# Side chains at the interface of a minibinder and a transcription elongation factor

Our target was a transcription elongation factor from Rhodobacterales, possibly just one domain of it.

Target sequence: MDKQALKAAMLALEAAELQEAREHYEAYLQESRLAENEPHERDEMASARIAADLAHGFDAPIHDHEAKIMALRDMDFAPRDSVGPGAVVSWNGRNFVVAVATQRFEVDGETYMGISMDSPVYRKIDGLAAGETFEMNGIEITLDRVV

Starting minibinder: MVELYLSYVEDKVDNTGSVDADFYKNFIETGKKLLEDLPDSETELKYRIYKIGYKIIIFMEEEGVEPFDDKELKKEVKKKLEEMQ

A model of the two together, with the target as the first chain:
Amino acid sequence: MDKQALKAAMLALEAAELQEAREHYEAYLQESRLAENEPHERDEMASARIAADLAHGFDAPIHDHEAKIMALRDMDFAPRDSVGPGAVVSWNGRNFVVAVATQRFEVDGETYMGISMDSPVYRKIDGLAAGETFEMNGIEITLDRVV
Amino acid sequence: MVELYLSYVEDKVDNTGSVDADFYKNFIETGKKLLEDLPDSETELKYRIYKIGYKIIIFMEEEGVEPFDDKELKKEVKKKLEEMQ
Repeated sequence: MDKQALKAAMLALEAAELQEAREHYEAYLQESRLAENEPHERDEMASARIAADLAHGFDAPIHDHEAKIMALRDMDFAPRDSVGPGAVVSWNGRNFVVAVATQRFEVDGETYMGISMDSPVYRKIDGLAAGETFEMNGIEITLDRVV
Repeated sequence: MVELYLSYVEDKVDNTGSVDADFYKNFIETGKKLLEDLPDSETELKYRIYKIGYKIIIFMEEEGVEPFDDKELKKEVKKKLEEMQ
């Protein structure tokens, strides 16, 4: 129930990020086009080249957010007893979702952040249960919650 | 045009709490193209490109992620920033 609200919030976040990236891409792509039936001055051609460069700057953001949406849709957010895909984990008063990397977001007044399963921190916590410990930068940390 | 893109990138760098290596690599590649295509008179925009690039490299190092496969990139960017001060 809370986990499905988290999944929905993360999907909405990534969809908004994808929309933003696509809008930027399309705007710069349009600016990169030169009118075919008119001669173009040197400054117009330089500006079009810069706009094309900027449009290319959104290739990775678009691809990354599309991949994150697909990963989230396929991910099982059912409650868990140990850290794994879709788990909500907590330590030191901070909440994380083991899924895809995200910015901070709020659901029902609580702040969360998505962490990637490719991240160094995930490798340290993978498979742990609540009450177990891991080490980060020489400091022992207790995993307070796994759901 | 370019300022809007740089503001978008800097916002994502500042507000994403973990390293997004593919996003950062794409900025480095796009920044190199912009540095080539921007007129020499756009010194402020070129400075900002280098500044964001350096911020990204430092953040990756702080997070324990190897910054790109180009060990000389950090030195080049730092040198350029010092020259432009």

Every structure and effect described here came from computational predictions of the binding interface, not from measurements.

## Helix 3 and the region around binder position 20

We began with E63D, in the binder's third helix, and predicted affinity stayed about level. Glu63 had no lasting contact with the target, whereas the shorter Asp63 formed a salt bridge with target Arg94. That extra ion pair brought no clear benefit, so the starting design remained the parent sequence.

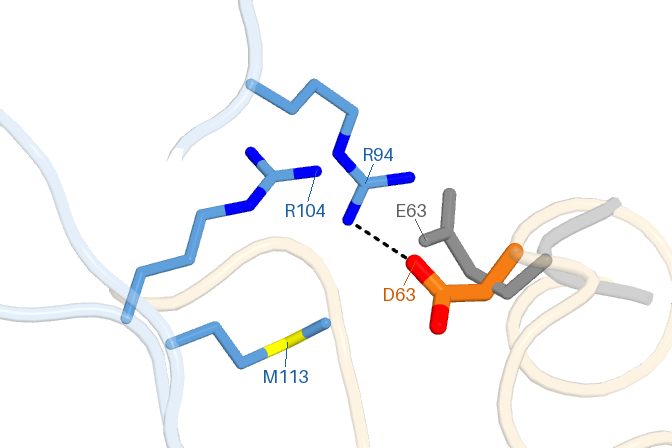
E63D near target Arg94, Arg104 and Met113, with the old side chain gray, the new one orange and target residues blue. These views use one predicted model apiece and draw its polar contacts as dashes; the text follows the consensus of the predictions, so the two can differ.

The next mutant combined Y8D, D20S and D22E, and predicted affinity fell. Binder Tyr8, in helix 1, had rested against target Glu20, His24 and Phe58, and Asp8 kept none of those contacts. Ser20 gained a hydrogen bond to target Asp64, while Glu22 only grazed target Ala60. Trading a broad aromatic ring for a small acid was a plausible cost, though the three mutations came together.

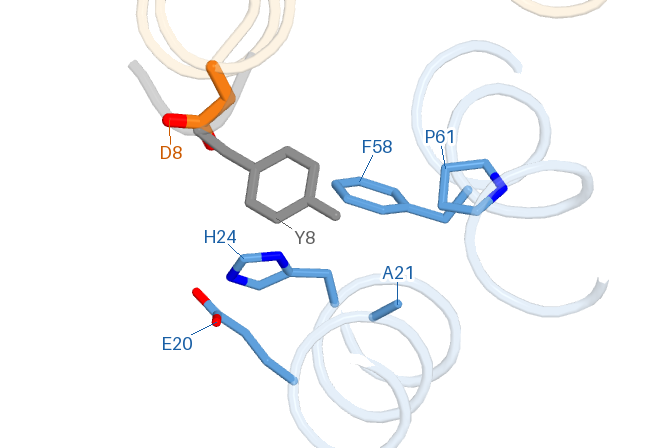
Y8D beside target Glu20, His24 and Phe58.

On its own, D22E was predicted to be harmless. Binder Asp22, in helix 2, had sat near the similarly charged target Asp64, and Glu22 just brushed that residue and Ala60. This suggested that position 22 was not behind the previous loss.

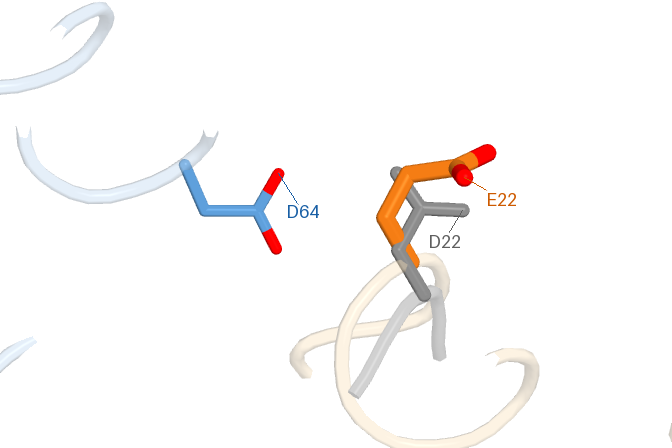
D22E near target Asp64.

With D20T, predicted affinity rose. In the binder's loop, Asp20 had formed a salt bridge with target Lys68, but it also lay close to target Asp64. Neutral Thr20 gave up the bridge, nestled against Asp64 and hydrogen-bonded to it. Replacing a repulsion with a hydrogen bond probably explained the gain, and binder Asn26 also picked up hydrogen bonds to target His56. This mutant became the parent sequence.

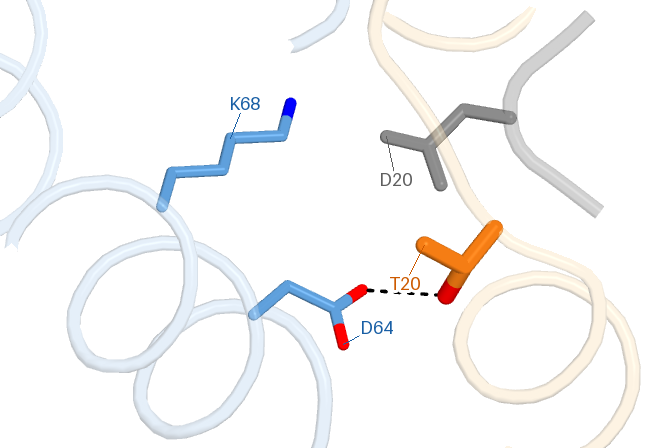
D20T with target Asp64 and Lys68.

## The helical face and its edge

Together, Y8K, L34W and E63R were predicted to be very harmful. Binder Tyr8 had lain against target Glu20, Phe58 and Pro61, Leu34 against target Asp53 and Leu54, and Glu63 lightly against target Pro120. The mutant could not be placed reliably on the target, so there were no new contacts to interpret. Losing the ring or crowding position 34 could each have contributed.

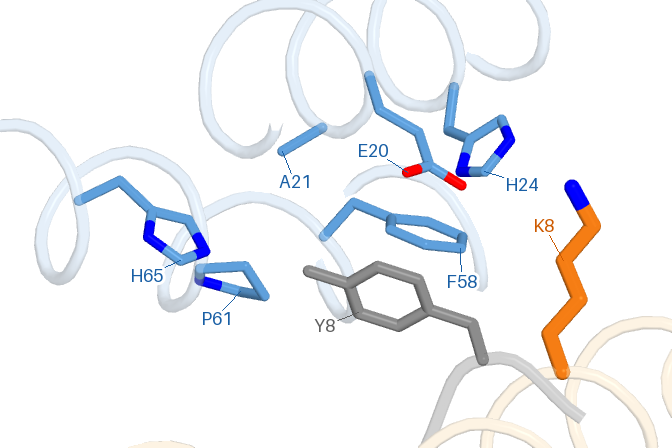
Y8K near target Glu20, His24, Phe58 and Pro61.

What about E63D alone, now with Thr20 present? Predicted affinity hardly moved. Either acid only skimmed target Pro120, and the parent sequence was kept.

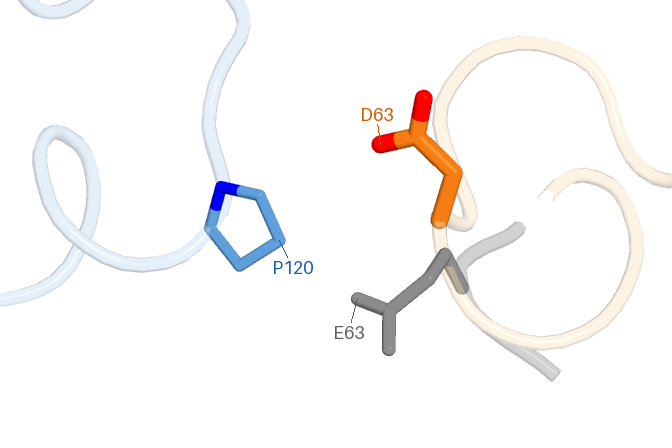
E63D beside target Pro120.

Predicted affinity fell sharply for Y5T, S18R and E63D. Binder Tyr5 had covered target Leu54, Gly57 and Phe58; in a repositioned binder, the smaller Thr5 met His24, Leu54 and Ala55 instead. Ser18 had contacted target Lys68 and Thr102, whereas Arg18 paired with target Glu17 and Glu20. Asp63 paired with target Arg94 and Arg104. Those salt bridges apparently could not make up for the disturbed packing, although no single mutation could be blamed.

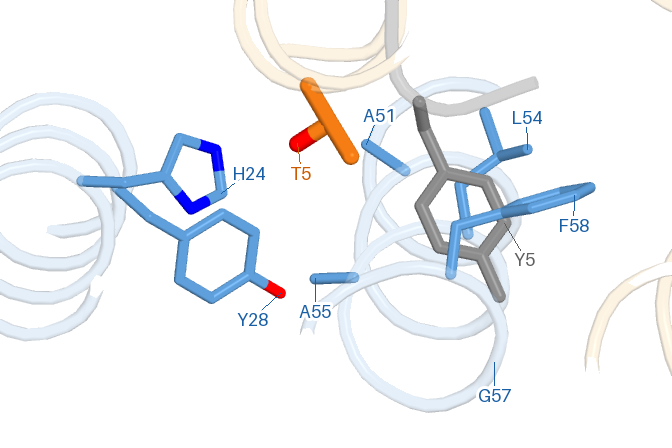
Y5T among target His24, Leu54, Ala55, Gly57 and Phe58.

The combination of G53A, F59L and E63D, all in helix 3, was predicted to be helpful. Binder positions 53 and 59 had no persistent target contact before or after. Asp63 settled more fully against target Pro120, and binder Thr16 gained contact with target Thr102. Alanine generally suits a helix better than glycine, so an effect on the fold was possible, but the contacts explained little and E63D alone had been neutral. All three passed into the new parent sequence.

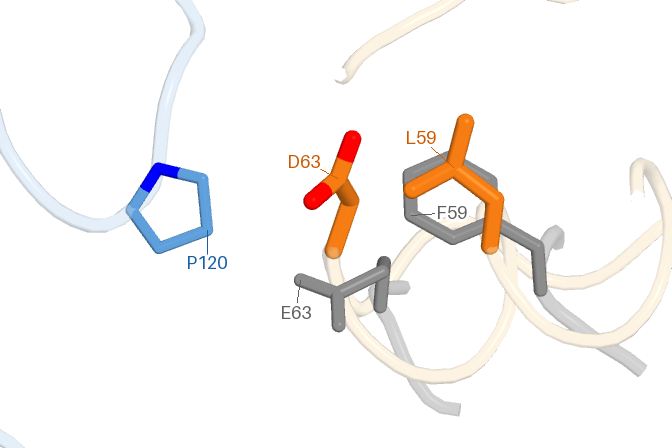
E63D and F59L, with target Pro120.

## The end of helix 1 and the adjoining loop

For E3D, D14N and T20D, predicted affinity went down. Binder positions 3 and 14, in helix 1, stayed clear of the target with either side chain. Asp20 lost the hydrogen bond Thr20 had made to target Asp64 and put a negative charge beside it, making it the likeliest cause.

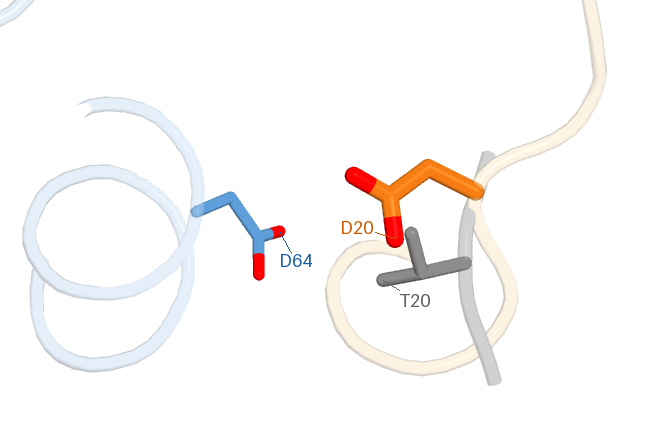
T20D next to target Asp64.

T20D by itself was predicted to be strongly harmful. The salt bridge to target Lys68 returned, but so did the repulsion from Asp64, and binder Lys12 lost its hydrogen bond to target His65. This isolated reversal supported a neutral partner for Asp64, even at the price of an ion pair.

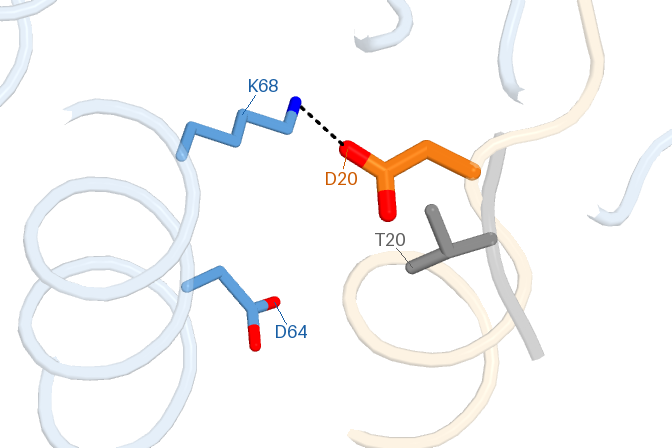
T20D with target Asp64 and Lys68.

Predicted affinity also fell with N15I. Binder Asn15, late in helix 1, had made only glancing contact with target Thr102, Gln103 and Met113, and Ile15 made no consistent contact. The binder shifted, with Tyr5 leaving target Gly57 and Tyr8 leaving target Pro61. Why so peripheral a mutation should move it was unclear from the contacts.

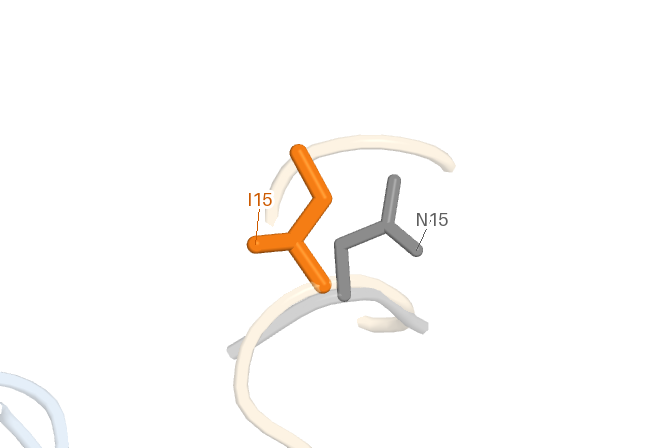
N15I, with no target residue near enough to be drawn.

The mutant carrying D14N, T20D and D70T left predicted affinity roughly unchanged. Binder positions 14 and 70 did not engage the target in either form. Here the binder sat differently, and Asp20, having lost the hydrogen bond to target Asp64, paired with target Lys68 and leaned on Thr102. Escaping the charge of Asp64 may have made the acid tolerable. The parent sequence stayed as it was.

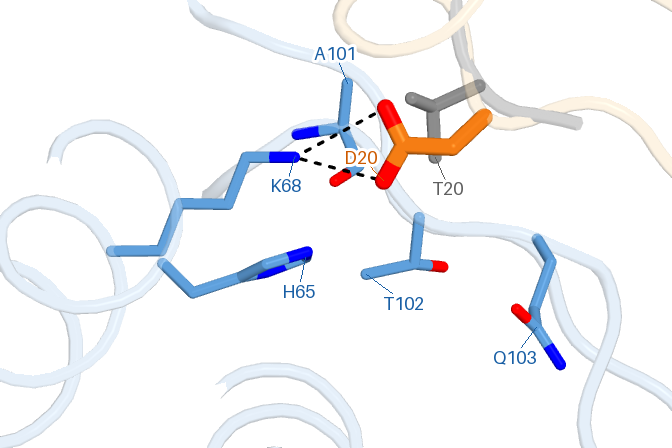
T20D near target Lys68 and Thr102.

D14N and T20D with D69G, a loop mutation, were predicted to be harmful. Neither position 14 nor 69 of the binder reached the target, before or after. Asp20 again faced target Asp64 without threonine's hydrogen bond, and binder Lys12 let go of target His65.

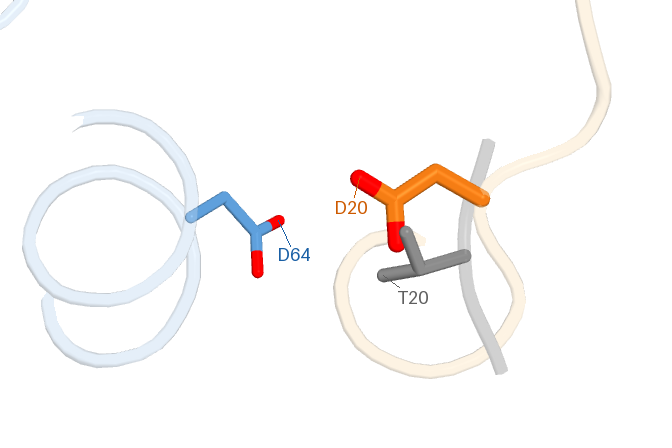
T20D beside target Asp64.

## Helices 1 and 2 against the target's helices

With T30N, in helix 2, predicted affinity dropped steeply. Binder Thr30 had fitted against target Gly57 and hydrogen-bonded to its backbone. Asn30 bonded to the backbone of target Asp53 instead, and binder Asn26 lost a hydrogen bond to target His56. Glycine leaves the main chain exposed, and compact threonine seemed to fit that spot in a way the longer amide could not.

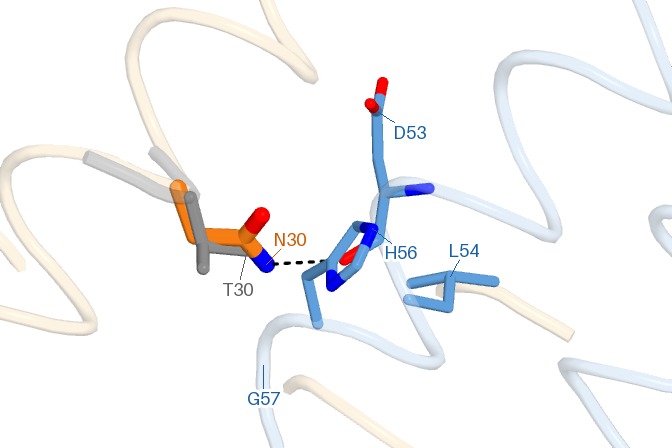
T30N among target Asp53, Leu54, His56 and Gly57.

Next came E3D, T20D and D69G, which lowered predicted affinity. Binder positions 3 and 69 remained away from the target. Asp20 exchanged the hydrogen bond to target Asp64 for charge repulsion, and once more a salt bridge to target Lys68 did not appear to compensate.

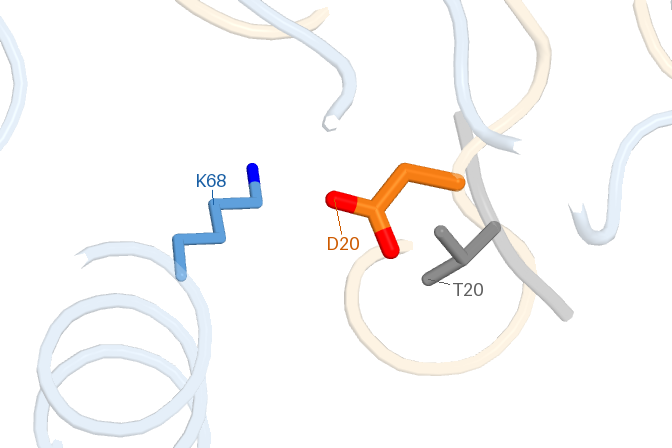
T20D near target Lys68.

Y8M was predicted to be harmless. Binder Tyr8 had spanned target Glu20, His24, Phe58 and Pro61; Met8 kept His24 and Phe58 as the binder readjusted. A sizeable nonpolar side chain therefore seemed sufficient here, even without a ring. With no gain, the parent sequence retained Tyr8.

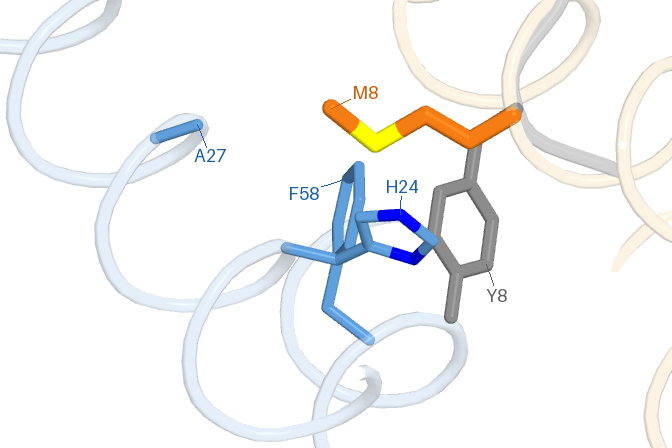
Y8M beside target His24 and Phe58.

A large fall in predicted affinity followed V2W, N26H and K33R. Binder Asn26 had hydrogen-bonded to the target's His56 side chain and to the backbone at His56 and Ala60. His26 replaced that network with a bond to target Asp64. Trp2 added target Ile50 to valine's contact with Leu54, and Arg33 added target His56 to lysine's contact with Asp53. The binder also moved. The lost network was a reasonable suspect, but the bulkier neighbours could have mattered too.

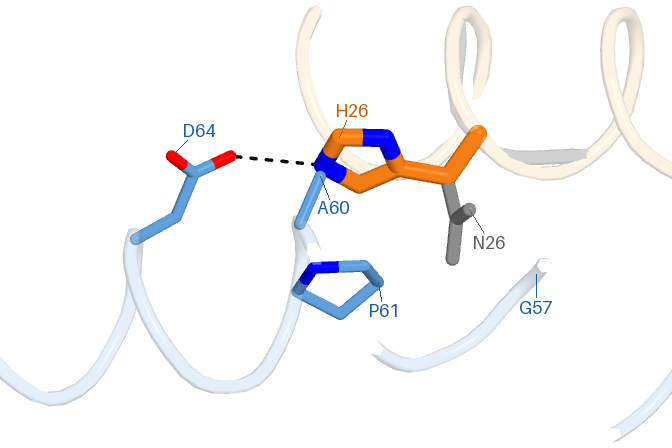
N26H near target Gly57, Ala60, Pro61 and Asp64.

The trio M1A, K33F and L38V was predicted to be harmful. Binder Met1 had filled a largely nonpolar patch formed by target Tyr28, Ile50, Ala51 and Leu54, with a backbone hydrogen bond to Tyr28. In the displaced binder, Ala1 only lay against Tyr28. Phe33 made less contact with target Asp53 than Lys33 had, and position 38 scarcely reached target Ile50 either way. Emptying the patch probably contributed, though it was not tested alone.

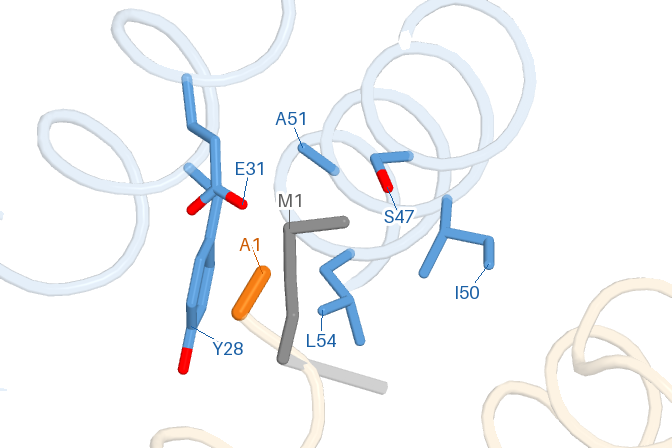
M1A among target Tyr28, Ile50, Ala51 and Leu54.

With Y8W, K12S and N15T, predicted affinity plunged. Binder Trp8 kept most of tyrosine's packing and added hydrogen bonds to target Glu20 and His24. Ser12, however, lost lysine's salt bridge to target Glu17 and hydrogen bond to His65, and Thr15 lost asparagine's light contacts. The binder shifted, and its Thr20 separated from target Asp64. Losing the long, positive lysine may have been costly, but its share could not be separated from the others.

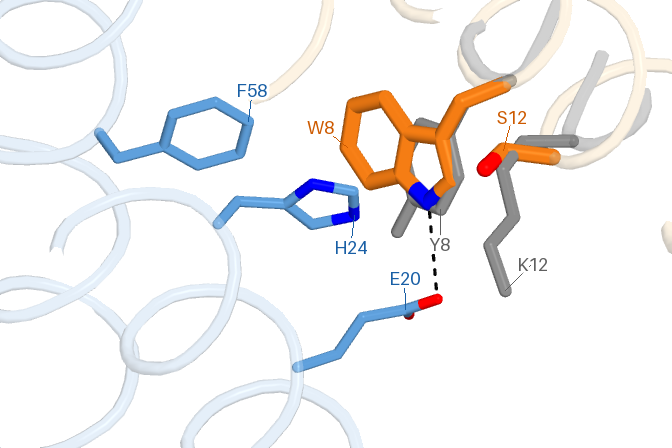
Y8W and K12S, with target Glu20, His24 and Phe58.

## What this target wants

The best design overall carried D20T, G53A, F59L and E63D. Its predicted affinity was far above that of the starting design, and its interface was modelled with confidence.

Final sequence: MVELYLSYVEDKVDNTGSVTADFYKNFIETGKKLLEDLPDSETELKYRIYKIAYKIIILMEEDGVEPFDDKELKKEVKKKLEEMQ

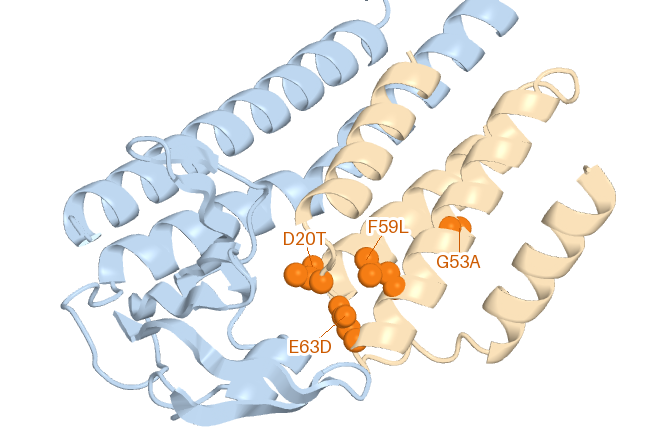
The final complex, with the target pale blue, the binder pale orange and side chains that differ from the start as orange spheres.

The predictions favored substantial, largely nonpolar side chains along the start of the binder: Met1 against target Tyr28, Ile50 and Leu54, Tyr5 over Leu54, Gly57 and Phe58, and tyrosine or methionine at position 8 against His24 and Phe58. Binder Leu34 also covered target Leu54.

Beside that surface, they favored closely fitted polar groups. The clearest single-mutation evidence was for binder Thr20, a neutral hydrogen-bond partner for target Asp64, and Thr30, set against the backbone of target Gly57. Support for binder Asn26 at target His56 and Ala60, and for positive Lys12 at target Glu17 and His65, came only from combined mutations. The helix 3 mutations were likewise favored only as a group.

The predictions argued against an acid at binder position 20 facing target Asp64, asparagine at 30, isoleucine at 15 and, less directly, shrinking the nonpolar anchors. Extra salt bridges were a poor guide to predicted affinity when they came at the expense of packing or well-placed hydrogen bonds.